# Side-chain swaps in a minibinder against a probable molybdenum cofactor guanylyltransferase

Target, a probable bacterial molybdenum cofactor guanylyltransferase: MVWPCTGVILAGGESKRFAGRNKAFIRIGGQRNIDRLMAVYSSLFDQIVLVTNDPAAYMDVDALIVTDHYSQRSSLNGIYAGLFAAGYEYAFFAACDAPFVKPAMIACVLDHIDSKADLIVPSTDAGYEPMFAVYRKTCLPAMAWQLERDLLKIKGLFRKVRIKPVAESELRAIDPELVSFFNMNTPKDLVRAEALYRDNN

Starting minibinder, 73 residues: MTQEEKKEKLKEILQEIHDELYRIYGKSKNPEGMKIQIYNGALMRKRIRKNLPDEEVSDEEIVEIYEELLKKI

Backbone model:
């Protein structure tokens, strides 16, 4: 089933680049994270946007590539750029450093799309997951206001837009361990990712 | 062909792609201080291969020339 929603992959994280390596190109189980996520997205979205500041590295990926050339690297910049280029009113966002994204978890969030909400976002004991969420184009003015003022924290957006949280119980019914929200930030995370891959294969 | 002729043909191809992409996706005003640029690498590579089948063109070269075009806009 293809959703009337743009799929956006955030690949703009540079660096430290996970010990000097591009997180998108790290292999788990022989497959690059970007390729794994592209396979999931292709089953759900007919438009895929990839946000990066290194377009030459992604020219072989079957996605619309979007960059911004400002020095301030933040998730908010990347979300704005992806939403800006979205062909649909709603766009789903995930980061390329999340190797275990389940299609059913994306579908769960998409099922909560509601014309009375601007941001549909998982809510857990750890807080919101704004890097695994649906943004509506109605978020763009509030994001632009923040970016023009160098207010780069995503949480600043939460007070300016209508949020619809997706309850943790719904998420755990699909993904009991919430592995979809696992991000590789450290070398220890890579060891854990390899263990999780082995346990599920 | 000469390298100058190659570069001019690449500029023509990439200008057409730019116009197609920005007609669809580049309509919103960027926030002050941001410069959002839009590429389609698969489309760029495919069209270059079709129109310049005997030329070697790297991804870095494609991006470099495309960014030159974007600076004029």
């Amino acid at each position: 089933m293809v959703w009337p929603c743009t799929g956006v992959i955030l690949a703009g994280g540079e660096s430290k680049r996970f010990a000097g390596r591009n997180k998108a190109f790290i292999r788990i189980g022989g497959q690059r994270n970007i390729d794994r996520l592209m396979a999931v997205y292709s089953s759900l979205f007919d438009q895929i946007v990839l946000v990066t500041n290194d377009p030459a590295a992604y020219m072989d990926v079957d996605a619309l590539i979007v960059t911004d050339h400002y020095s301030q690297r933040s998730s908010l910049n990347g979300i704005y750029a992806g939403l800006f280029a979205a062909g649909y009113e709603y766009a789903f966002f995930a980061a390329c450093d999340a190797p275990f994204v389940k299609p059913a978890m994306i579908a769960c969030v998409l099922d909560h799309i509601d014309s009375k909400a601007d941001l549909i976002v998982p809510s857990t004991d750890a807080g919101y997951e704004p890097m695994f969420a649906v943004y509506r184009k109605t978020c763009l003015p509030a994001m632009a206001w923040q970016l023009e003022r160098d207010l780069l924290k995503i949480k600043g957006l939460f007070r300016k837009v209508r949020i619809k949280p997706v309850a943790e119980s719904e998420l755990r019914a699909i993904d009991p361990e919430l592995v979809s929200f696992f991000n590789m930030n450290t070398p220890k995370d890579l060891v854990r990712a390899e263990a999780l891959y082995r346990d599920n294969n | 062909m000469t390298q100058e002729e190659k570069k001019e043909k690449l500029k023509e191809i990439l200008q057409e792609i730019h116009d197609e992409l920005y007609r669809i996706y580049g309509k919103s005003k960027n926030p002050e201080g941001m410069k959002i640029q839009i590429y389609n690498g698969a489309l760029m590579r495919k069209r270059i291969r079709k129109n310049l089948p005997d030329e070697e063109v790297s991804d870095e070269e494609i991006v470099e020339i495309y960014e030159e075009l974007l600076k004029k806009i």

The site centred on a target strand running from L64 to H69, with which binder residues 35 to 39 paired through backbone hydrogen bonds. On one side, a binder loop lay against a helical target surface bearing Y80, F84, A144 and E148. On the other, the binder's second and third helices covered a patch formed by target P55, A56, M59 and D60.

All structures and binding changes described here were computed, not measured. Each step modified the working design, meaning the best design up to that point, and was compared with it.

## The strand end and the helices over target M59

Step 1 swapped Y to S at position 39 and was predicted to reduce affinity. At the end of the binder strand, Y39 had rested against target P55, I65 and T67. Serine kept the backbone hydrogen bond to I65 but none of this packing. Binder Q37 also lost a hydrogen bond to target T67, and binder V63 lost contact with target P55, suggesting that the ring supported its neighbours as well as covering the target.

Step 2 combined Y to V at position 39 with E to I at position 60, a large setback in predicted binding. Binder E60, in the third helix, had only grazed target A56. The variant could not be placed reliably on the target, so its contacts were unknown. Removal of the Y39 ring was a plausible cause, although the two swaps were not separated.

Correction is not possible from a shared outcome alone, so paired swaps were read jointly throughout.

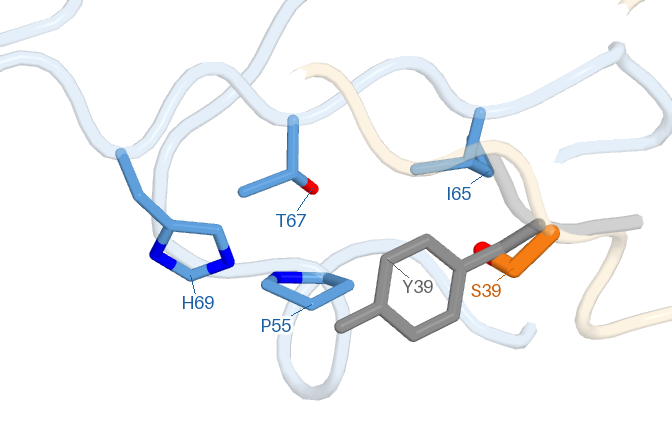
The Y to S swap at position 39 beside target P55, I65, T67 and H69, with the old side chain gray, the new one orange and target residues blue. Throughout, dashed lines are the polar contacts of just the one model drawn; the text goes by what most predictions agree on, which may be fewer bonds.



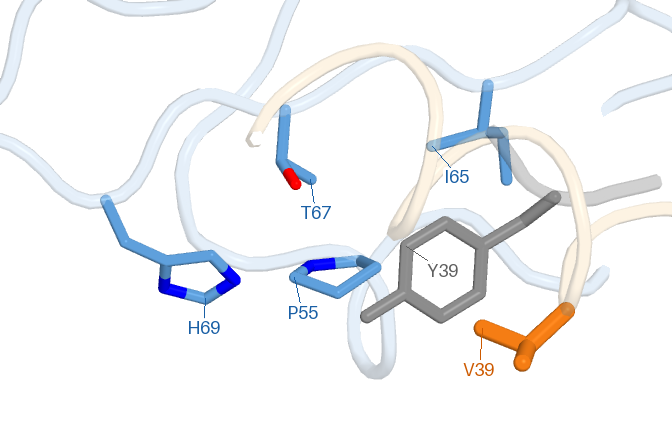
The Y to V swap at position 39, laid onto the earlier design's pose, with target P55, I65, T67 and H69.

With V to I at position 63, in step 3, the modelled interaction was strongly disfavoured. Binder V63, in the third helix, had touched target P55, A56 and M59. Isoleucine no longer met P55, and binder M44 came away from target M59. The space was probably too closely fitted to accept even one more carbon.

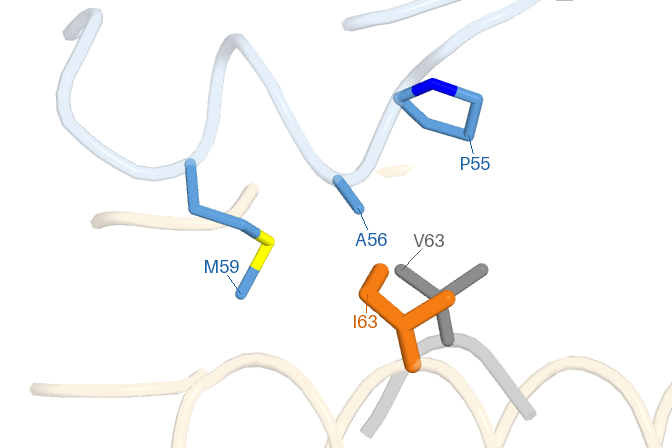
The V to I swap at position 63, with target P55, A56 and M59.

When step 4 applied G to Y at position 41, binding was expected to weaken greatly. Both residues, in the binder's second helix, only brushed target M59, but the variant adopted a different pose. The bulky ring may have been impossible to accommodate in the original arrangement.

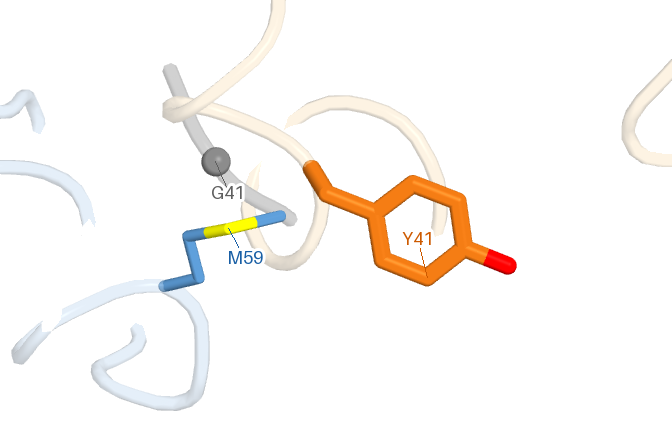
The G to Y swap at position 41, with target M59.

Step 5, Q to K at position 15 with V to Y at position 63, was computed to be strongly affinity-reducing. Position 15, in the first helix, made no lasting target contact in either form. Binder Y63 touched target P55 and A56 but not M59, which binder M44 also left, and binder Q37 lost a hydrogen bond to target T67. New contacts from binder N40 to target L64 and from binder R45 to the target M59 backbone evidently did not compensate. The result fitted a size limit at position 63, without excluding an effect of K15.

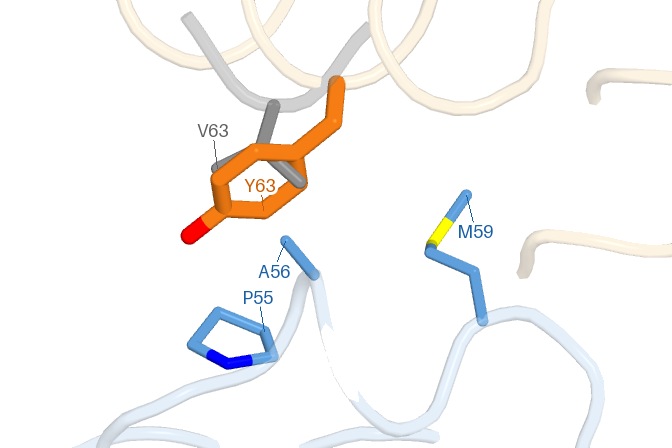
The V to Y swap at position 63, with target P55, A56 and M59.

## The loop and the paired strand

In terms of predicted binding, E to M at position 32, in step 6, fell behind the working design. Binder E32, in the loop, had formed a backbone hydrogen bond to target E148. Methionine instead lay against target Y80, A144 and L147. The added nonpolar contact apparently did not repay the loss of the polar one.

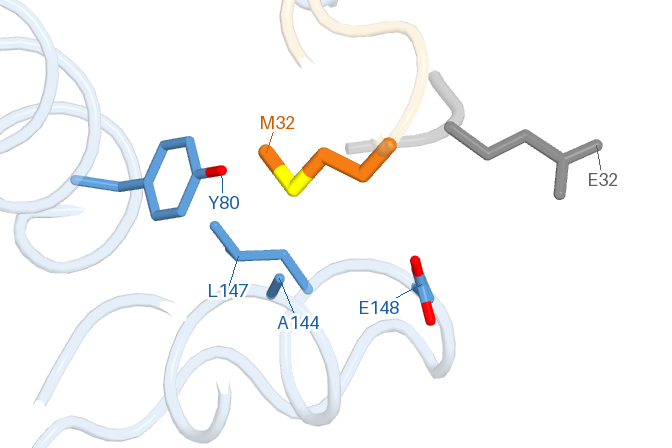
The E to M swap at position 32, with target Y80, A144, L147 and E148.

With S to N at position 28 and Q to Y at position 37, in step 7, the modelled interaction was favoured. In the binder loop, N28 kept serine's contact with target F84 and added a hydrogen bond to its backbone. In the binder strand, Y37 gave up glutamine's side-chain hydrogen bonds to target T67 and H69, but retained backbone pairing with T67 and contact with H69. Either asparagine's longer reach or an aromatic ring beside the histidine could have helped. Both swaps entered the working design.

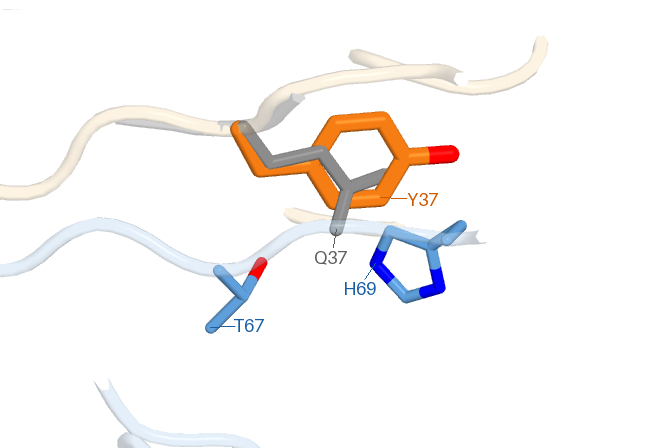
The Q to Y swap at position 37, with target T67 and H69.

When step 8 introduced Y to F at position 37 and Y to E at position 39, binding was expected to weaken sharply. No dependable pose emerged from which to read new contacts. The first swap removed only a hydroxyl, whereas the second put a charge where a ring had covered nonpolar target P55 and I65, making it the likelier, though unproven, cause.

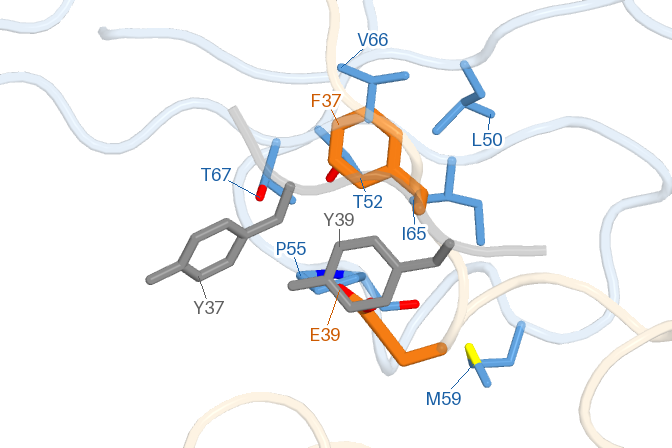
The Y to F swap at position 37 and Y to E swap at position 39, laid onto the earlier design's pose, with target residues including P55, M59, I65 and T67.

Step 9 paired P to Q at position 31 with V to F at position 63 and was predicted to reduce affinity greatly. Binder P31 had nestled against target Y80, A144, L147 and E148, whereas glutamine held no steady contact. Binder F63 and M44 both lacked contact with target M59. Binder Y37 gained contact with target T67, but binder K35 lost its backbone pairing with target H69. Both flanks were disturbed, so neither swap could be blamed alone.

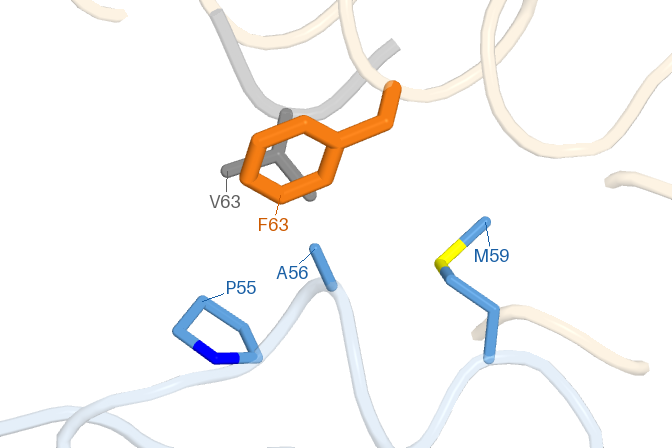
The V to F swap at position 63, with target P55, A56 and M59.

In predicted binding, N to P at position 30, in step 10, improved on the working design and was carried forward. Both loop residues touched target F84, and binder E32 lost a contact with target E148, so the contacts did not explain the gain. Proline may have stiffened the loop in its bound shape.

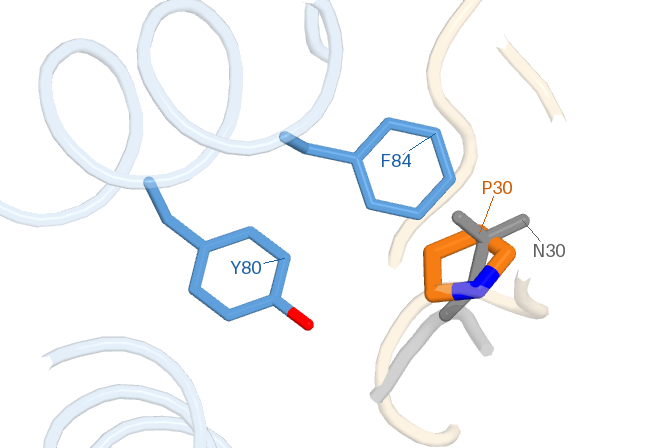
The N to P swap at position 30, with target Y80 and F84.

## The target M59 loop and the strand's flanks

With D to N at position 59, in step 11, the modelled interaction was essentially unaffected. This third-helix binder residue stayed against target M59 and gained a hydrogen bond to target D60. Binder R45 formed a salt bridge with D60 but left M59. These changes may have offset each other, and the swap was not retained.

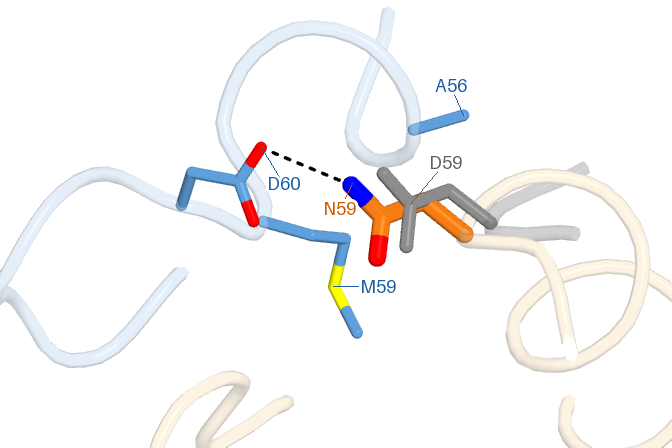
The D to N swap at binder position 59, with target A56, M59 and D60.

When step 12 applied G to L at position 33 and Y to R at position 39, binding was expected to become much weaker. Binder G33, in the loop, had lain just within reach of target H69 and Y70. The variant's placement was too uncertain to assign contacts. Leucine might have strained the loop, and charged arginine might have suited the nonpolar surface beneath binder Y39 poorly.

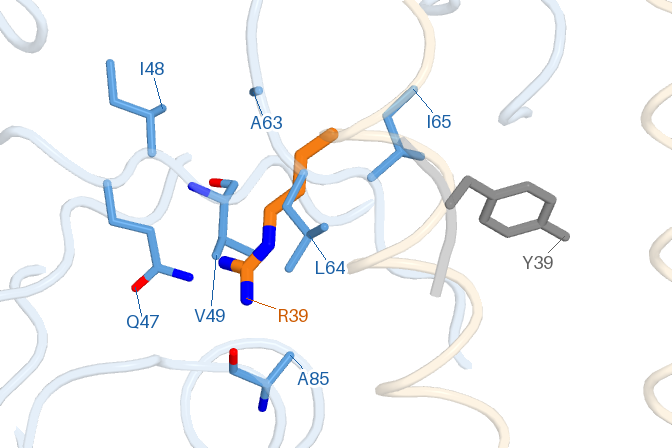
The Y to R swap at position 39, laid onto the earlier design's pose, with target residues including Q47, A63, L64 and I65.

Step 13, P to N at position 30 with Y to F at position 39, was computed to lower affinity substantially. Binder N30 still touched target F84. Binder F39 kept its pairing and contact with target I65 but exchanged P55 and T67 for M59, which binder M44, R45 and D59 all left. Binder L21, Y22 and N28 gained contacts with target L64, F84 and L140, respectively. The tyrosine hydroxyl may have helped position the ring, but this step also undid the favourable swap of step 10.

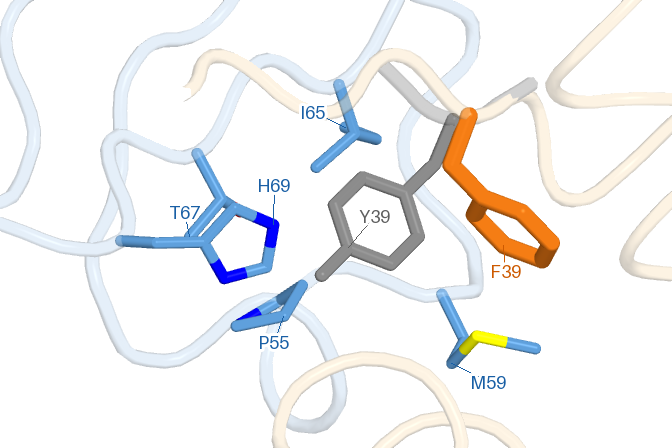
The Y to F swap at position 39, with target P55, M59, I65, T67 and H69.

In terms of predicted binding, M to W at position 34 with Y to L at position 39, in step 14, fell far behind the working design. In the binder loop, W34 kept methionine's contacts with target D68, Y70, N77 and Y80 and added H69 and L147. Binder L39 retained only backbone pairing with target I65. Binder L21 reached target L64, while binder I36 and R45 lost target A81 and D60, respectively. The lost packing at position 39 echoed step 1, though crowding by tryptophan could also have contributed.

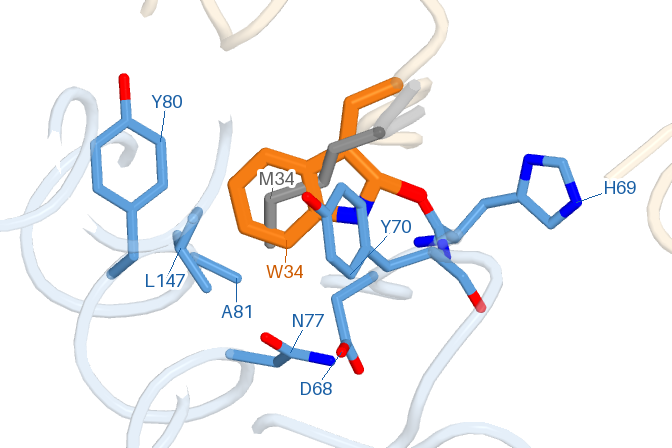
The M to W swap at position 34, with target D68, H69, Y70, N77, Y80, A81 and L147.

With G to P at position 41 and A to K at position 42, in step 15, the modelled interaction was favoured, and both swaps were kept. The original second-helix residues had made only glancing contacts. Binder P41 now sat against target M59 and I65, and binder K42 formed a salt bridge with target D62. Binder Y22 and N28 reached target F84 and L140, respectively, and binder K29 gained a backbone hydrogen bond to target Y80. Binder Y39 lost target T67, and binder M44 and R45 lost their packing against target M59. Compact proline may have fitted where tyrosine had not, but its share could not be separated from that of the charge pair.

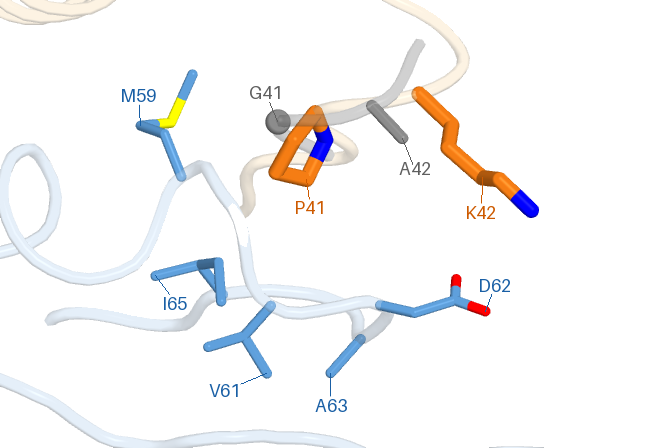
The G to P swap at position 41 and A to K swap at position 42, with target M59, V61, D62, A63 and I65.

## The interface as a whole

The best design came from step 15 and carried N28, P30, Y37, P41 and K42. It was predicted to bind far better than the starting design, with a confidently modelled interface.

Final sequence: MTQEEKKEKLKEILQEIHDELYRIYGKNKPPEGMKIYIYNPKLMRKRIRKNLPDEEVSDEEIVEIYEELLKKI

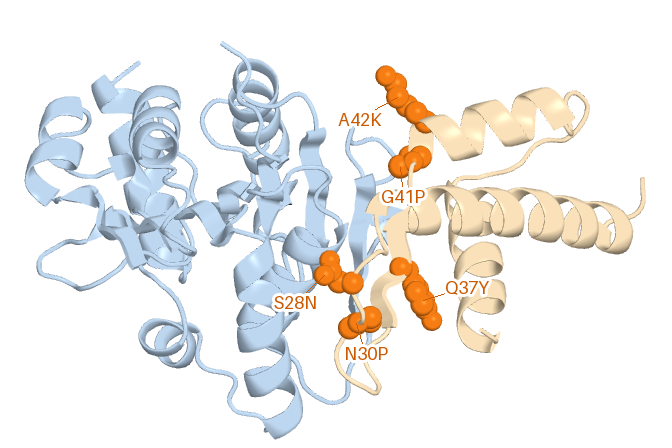
The final complex, with the target pale blue, the binder pale orange and side chains that differ from the start as orange spheres.

The predictions favoured a binder strand paired with target I65, T67 and H69, with tyrosine at position 39 covering target P55 and I65. Every variant lacking that tyrosine fared worse, although only serine was tested alone. Nonpolar binder I36 and I38 also lined the interface but were never varied.

Against target Y80 and F84, the predictions favoured proline at binder position 30 and, as a pair, asparagine at 28 with tyrosine at 37. They preferred glutamate to methionine at 32 and gave no support for replacing binder P31 or M34, each changed only alongside another swap.

Around target M59, they favoured compact nonpolar side chains: valine at binder position 63, and proline at 41 together with a lysine at 42 facing target D62. The choices to avoid, on these predictions, were larger residues at 63, a bulky ring at 41 and removal of the tyrosine at 39.